User: The site on this bacterial YCII-related domain-containing protein mixes exposed aromatic and aliphatic side chains with charged residues and open loop backbone. How can a minibinder cover the greasy parts while satisfying the polar ones?

Target: MKQYLLSVHDVEGAPTPSDEETQIMFRETGRIIDDMRAAGAWVFAGGLTSPDSATVVRVENGATSMSDGPFAETKEHIAGFWVIKCADLDAALAWAERCAAACGPVEVRPFDDLSQA

Starting binder: SEEEEIAAESARLREEIFDEFMALFRELSEIEDLEEKEAFIDEIEEKLREAHDGVPPEHDFVLVFVAFVTFINRRMRRENRRRLREERRRRGQ

Co-folded model of the target and the binder:
Amino acid sequence: MKQYLLSVHDVEGAPTPSDEETQIMFRETGRIIDDMRAAGAWVFAGGLTSPDSATVVRVENGATSMSDGPFAETKEHIAGFWVIKCADLDAALAWAERCAAACGPVEVRPFDDLSQA
Amino acid sequence: SEEEEIAAESARLREEIFDEFMALFRELSEIEDLEEKEAFIDEIEEKLREAHDGVPPEHDFVLVFVAFVTFINRRMRRENRRRLREERRRRGQ
């Protein structure tokens, strides 16, 4: 089994979902969670606060600086993540497709350390 | 099995949280004044923190569901703040 990070992103300007859309998203999210647990694919997950609450810390020539806001200036910001375990990238992409439909854009990144275990 | 019992209880907790926050979001949609709307979004944020803190530790995937609801509330706050900035800009002209 290999581990993958599924990073859920929020897009600036995305419309607020309707009540019906929110109900569908909640039902799909619950179904995904149940299916991940049943398949043994769940490792852990979490939500993140707004990019407005982010702080970037840099150390250059022994001097520390701190700046408000996200690391990258972009309209798409990480909002949460899932860590899953599955057989291969194709399996991870199948999970990511379901997550993206329910939560918004998802980036899939394999964990590097898993090749050495 | 114990895992099946935890999953069933987690589903019940998700439904309770879903029902509570869907009602709050419907109430939010009835607020027209953007400053009042901002205050209500802040109240929802506080209730989400309370819901998070009230989830027993064995139901950690219920916390992911709370994080999802928080994500929706945060999107509503971002849109409301955008509208407030536009309203203030028009008044300043």

Model: The structures and outcomes here are all computed, and no experiment backs them. In the starting design, our first reference, binder helices 1 and 3 surround target F26 with hydrophobic side chains. Helix 3 also reaches target W42, while binder arginines pair with target D10 and D34. Each variant changes the current reference binder and is compared with it.

User: What do F18→M in helix 1 and F71→Y in helix 3 do?

Model: They are predicted to be tolerated, and the reference stays. Binder M18 keeps target F26 but loses Q23, while Y71 lies against target D10 and A79 just as phenylalanine does. The added hydroxyl finds no evident partner.

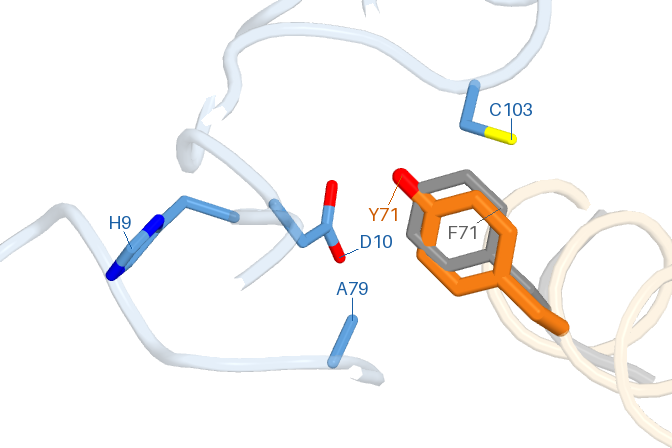
F71→Y near target D10 and A79, with the old side chain gray, the new one orange and target residues blue. Here and below, any dashes link polar atoms that lie close in one sampled model; some don't hold up in repeat predictions, and the text doesn't count them.

User: And V64→Y with I72→W, both in helix 3?

Model: Predicted affinity is about the same, so neither is kept. Binder Y64 adds target F44 and G46 to W42 and A45. W72 rests on target P17, M25 and F26, where isoleucine only grazes the first two. Larger rings touch more surface without apparent benefit.

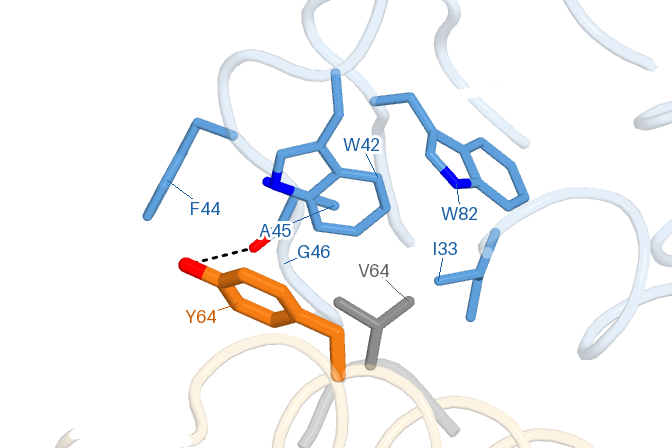
V64→Y beside target W42, F44, A45 and G46.

User: What about F25→R in helix 1?

Model: This variant is expected to be a much stronger binder and becomes the reference. The phenylalanine has no lasting target contact, whereas arginine forms a salt bridge with target D19 and hydrogen bonds to T22 and the P17 backbone. A long, positive hydrogen-bond donor appears well matched to this acidic helix end and its neighbouring loop.

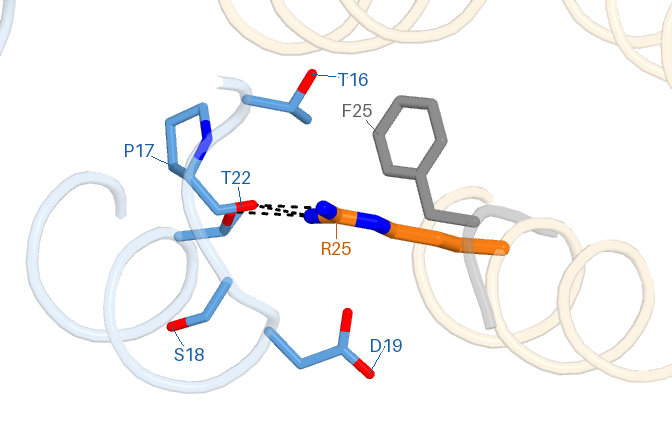
F25→R near target P17, D19 and T22.

User: Suppose helix 1 takes A23→G and R25→F?

Model: The design is far less likely to bind, by the model. No reliable binding arrangement emerges, so its contacts cannot be read. Losing the arginine's polar network is a plausible cause, though glycine could also loosen the helix at a position with no steady target contact.

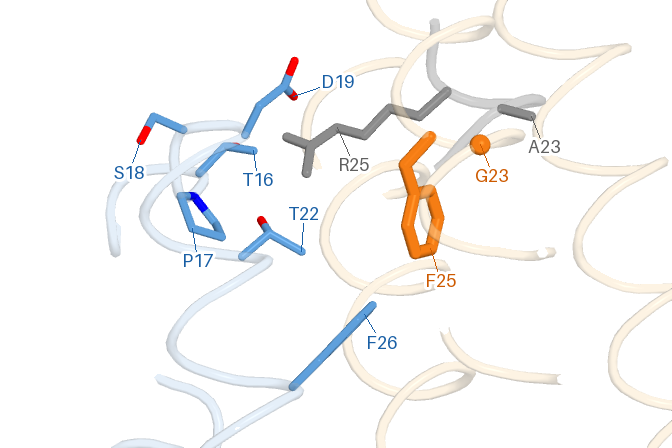
R25→F and A23→G, with target P17, D19, T22 and F26.

User: And R25→F paired with I72→V?

Model: Predicted affinity is again far lower. Binder F25 settles against target F26 but cannot replace the bonds to P17, D19 and T22, and binder position 72 shifts from target P17 to F26. Both variants lack R25, which points to that loss as the main cost.

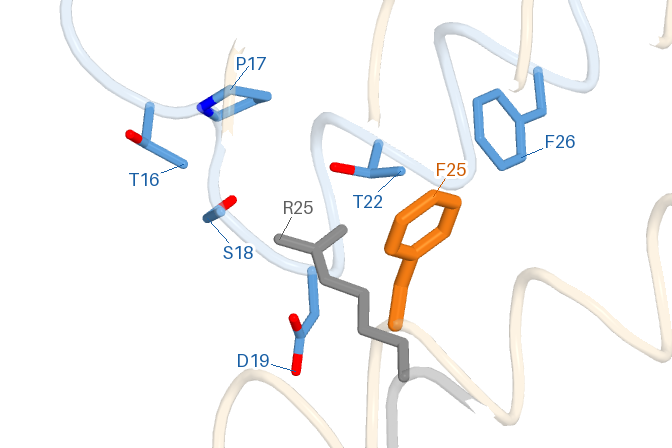
R25→F among target P17, D19, T22 and F26.

User: How do A8→E in helix 1 and F61→T in helix 3 fare?

Model: The pair is predicted to be neutral and is not kept. Binder position 8 stays off the interface, and T61 touches target I33, R37 and W42 as the ring does. Neighbouring binder D60 gains bonds to target R37 and W42, perhaps because threonine leaves more room.

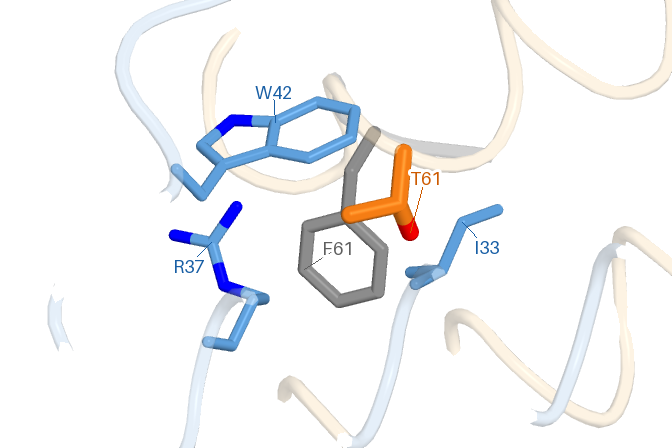
F61→T beside target I33, R37 and W42.

User: What if F61→T comes with F71→R?

Model: Binding is about as likely, by the model, so the reference holds. Binder T61 keeps target I33 and W42 but loses R37, which pairs with binder D60. R71 retains target A79 and exchanges packing on D10 for a hydrogen bond to the C103 backbone. A nearby acid does not guarantee a salt bridge.

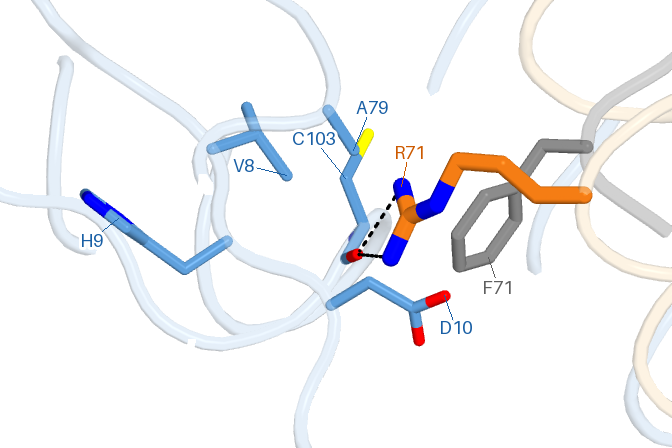
F71→R near target D10, A79 and C103.

User: What does A67→T in helix 3 do?

Model: It is predicted to be damaging. Alanine only brushes target G47, while threonine presses against it. Binder V64 loses target I33 and W42, and binder R14 loses its salt bridge to target D34, suggesting that the branched side chain nudges the binder out of place.

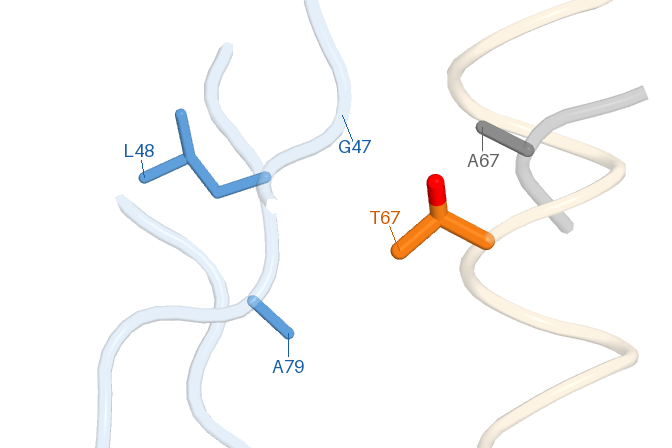
A67→T beside target G47, L48 and A79.

User: And R78→G, further along that helix?

Model: Predicted affinity holds level, and the change is not kept. Glycine gives up a salt bridge to target D10 and a hydrogen bond to the A14 backbone. A new hydrogen bond from binder E79 to target T16 may compensate.

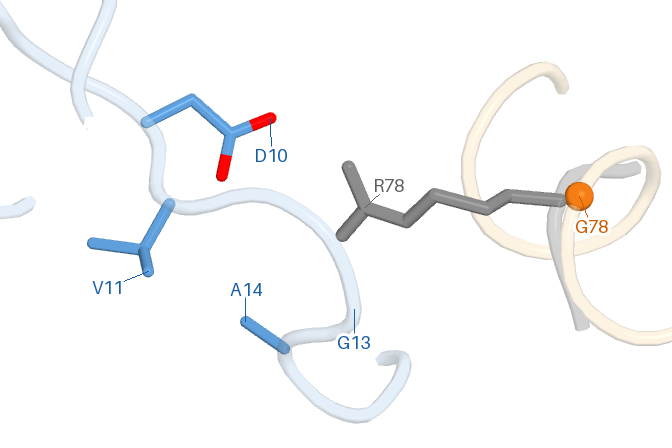
R78→G near target D10, V11 and A14.

User: What about E15→Q in helix 1?

Model: It is predicted to be tolerated, leaving the reference as it is. Both side chains lie against target F26, so that contact seems not to need the charge.

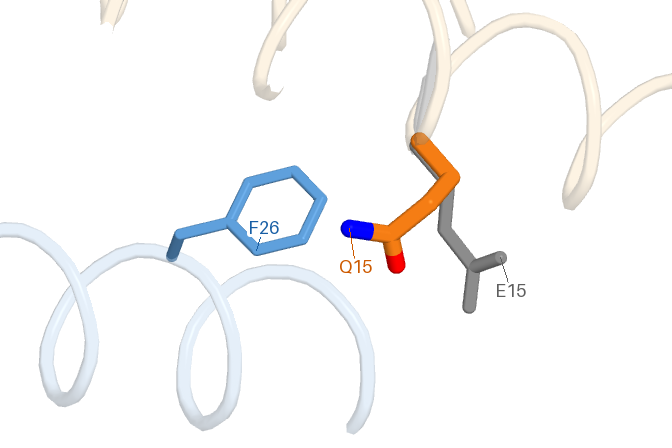
E15→Q beside target F26.

User: And E15→V with F68→K in helix 3?

Model: That variant is expected to be a weaker binder. V15 still meets target F26. Binder F68 covers target T22, M25 and F26, whereas K68 touches M25 and T29. Placing a charge on this greasy patch may be costly, although the two changes are not separated.

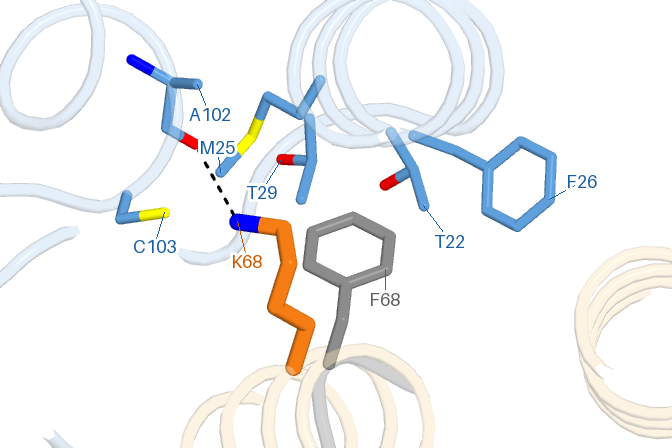
F68→K among target T22, M25, F26 and T29.

User: How about F61→T with F65→M, a helical turn apart?

Model: Predicted affinity is higher, and both enter the reference. T61 keeps target I33, R37 and W42, and binder D60 bonds to the latter two. M65 touches only target F26, where phenylalanine also meets T29, G30 and I33. Since F61→T appears in two neutral variants, flexible methionine may make the difference, but it is not tested alone.

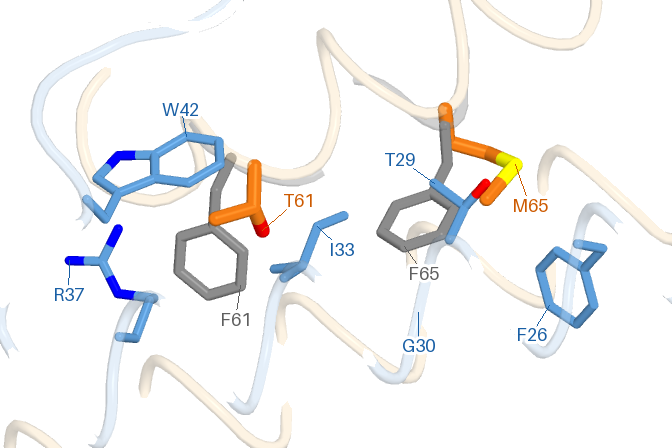
F61→T and F65→M, with target F26, I33, R37 and W42.

User: What follows from F68→L and R74→Y in helix 3?

Model: Together they are predicted to be advantageous and are carried forward. L68 keeps only target M25 of the ring's three partners but, unlike lysine, remains nonpolar. Y74 trades a hydrogen bond to the target L48 backbone for packing against S50. These contacts do not readily explain the gain, and neither change can take sole credit.

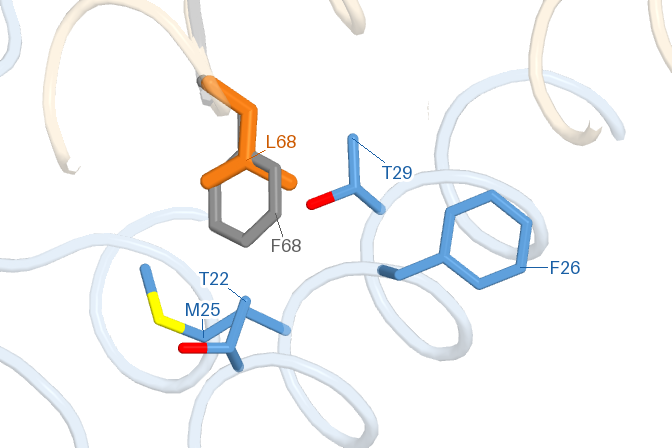
F68→L near target T22, M25, F26 and T29.

User: And F71→V with M76→E, on the same helix?

Model: This design is less likely to bind, by the model. V71 still touches target D10, E76 sits more firmly on target T16 than methionine does, and binder R75 loses its packing on target A14. Either the missing ring or an added negative charge near an acidic loop could be responsible.

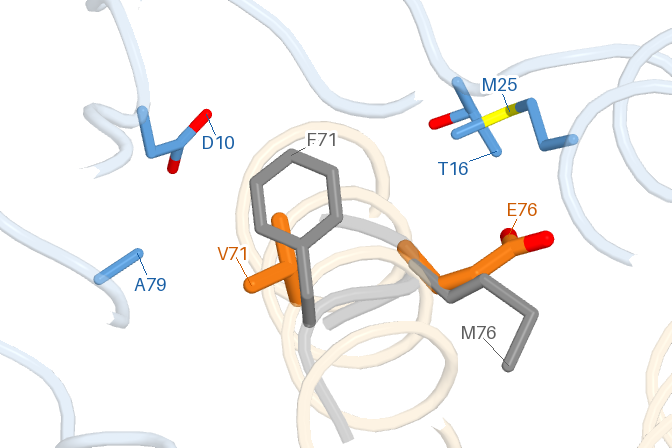
F71→V and M76→E, with target D10, T16, M25 and A79.

User: What about E15→W and Y74→I?

Model: Expected binding strength is similar, so the reference stands. W15 keeps the contact with target F26, and I74 the one with target S50. Both binder positions seem to accept quite different shapes.

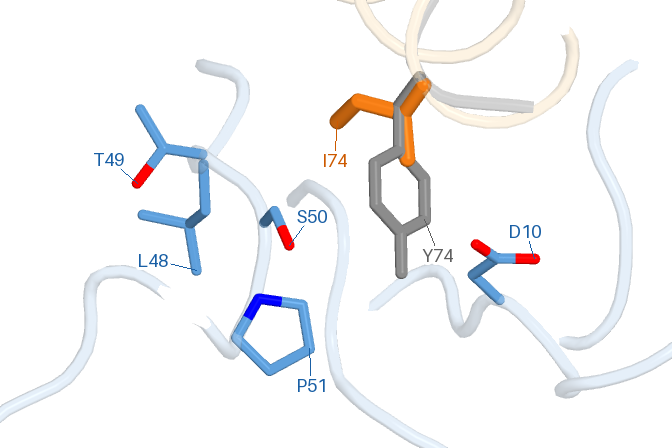
Y74→I beside target L48, T49, S50 and P51.

User: What does I72→V do alone?

Model: The change is predicted to be tolerated but is not adopted. Its contact moves from target T22 to P17, so a smaller aliphatic group appears sufficient. That supports attributing the earlier drop with R25→F to the missing arginine.

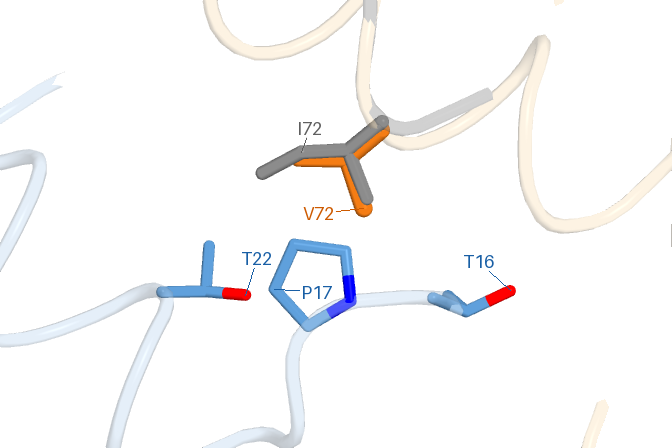
I72→V near target T16, P17 and T22.

User: And D60→W in helix 3?

Model: Predicted affinity is lower. Aspartate makes a salt bridge with target R37 and a hydrogen bond to W42. Tryptophan only leans on W42, and binder T61 loses its own contact with that ring. Polar pairing appears to be worth more here than aromatic bulk.

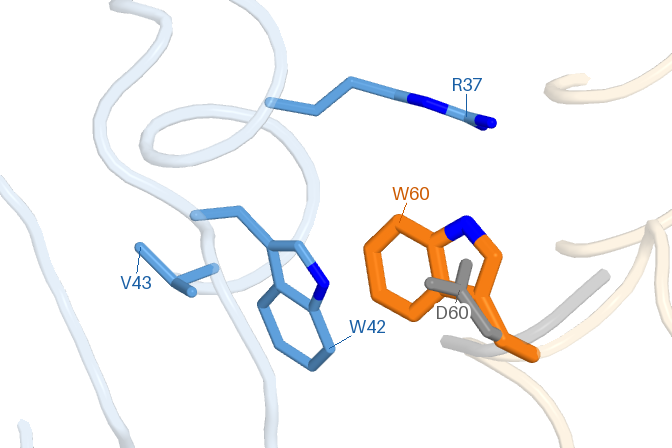
D60→W beside target R37, W42 and V43.

User: How do V64→R and R78→K compare with the reference?

Model: The result is expected to be a weaker binder. R64 keeps target I33 and W82 but exchanges W42 for A45. K78 preserves the salt bridge to target D10 while losing the bond to the A14 backbone. Because even glycine is tolerated at binder position 78, the likelier cause is the charge at 64 amid hydrophobic neighbours.

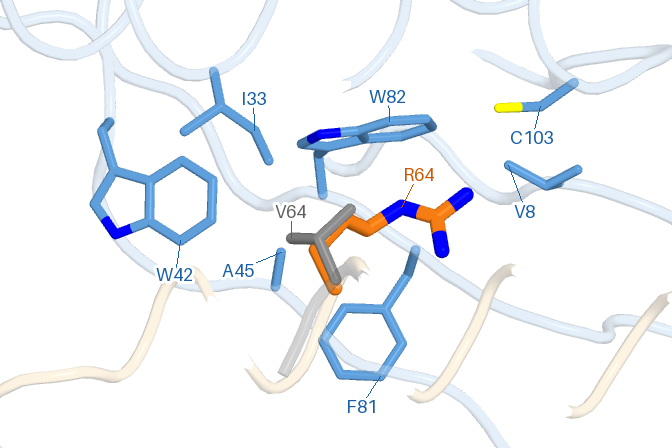
V64→R among target I33, W42, A45 and W82.

User: Which design ranks highest overall?

Model: The one carrying F25→R, F61→T, F65→M, F68→L and R74→Y. Its predicted affinity is far higher than that of the start, and its interface is modelled with confidence.

Final binder: SEEEEIAAESARLREEIFDEFMALRRELSEIEDLEEKEAFIDEIEEKLREAHDGVPPEHDTVLVMVALVTFINYRMRRENRRRLREERRRRGQ

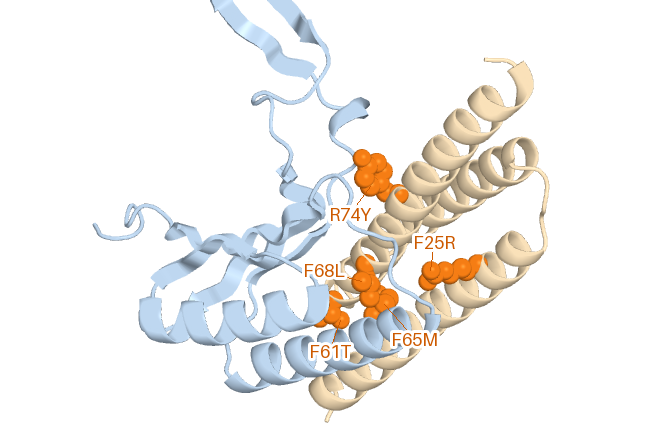
The final complex, with the target pale blue, the binder pale orange and side chains that differ from the start as orange spheres.

User: So what does this target want from a binder?

Model: The predictions favor a nonpolar centre flanked by matched charges. The clearest preference is for binder R25, facing target P17, D19 and T22. Binder D60 suits target R37 and W42. Binder R14 pairs with target D34, and binder R75 and R78 with target D10, though R78 appears dispensable.

In the centre, binder F18, M65 and L68 cover target M25 and F26, while compact T61 and V64 sit against target I33 and W42. Moderate size seems enough on helix 3, and binder positions 15, 72 and 74 allow variety.

The predictions argue against replacing binder R25 or D60 with aromatics and against enlarging A67. Less certainly, since these changes come in pairs, they also disfavor positive charges at binder positions 64 and 68, and a smaller residue at 71 combined with an acid at 76.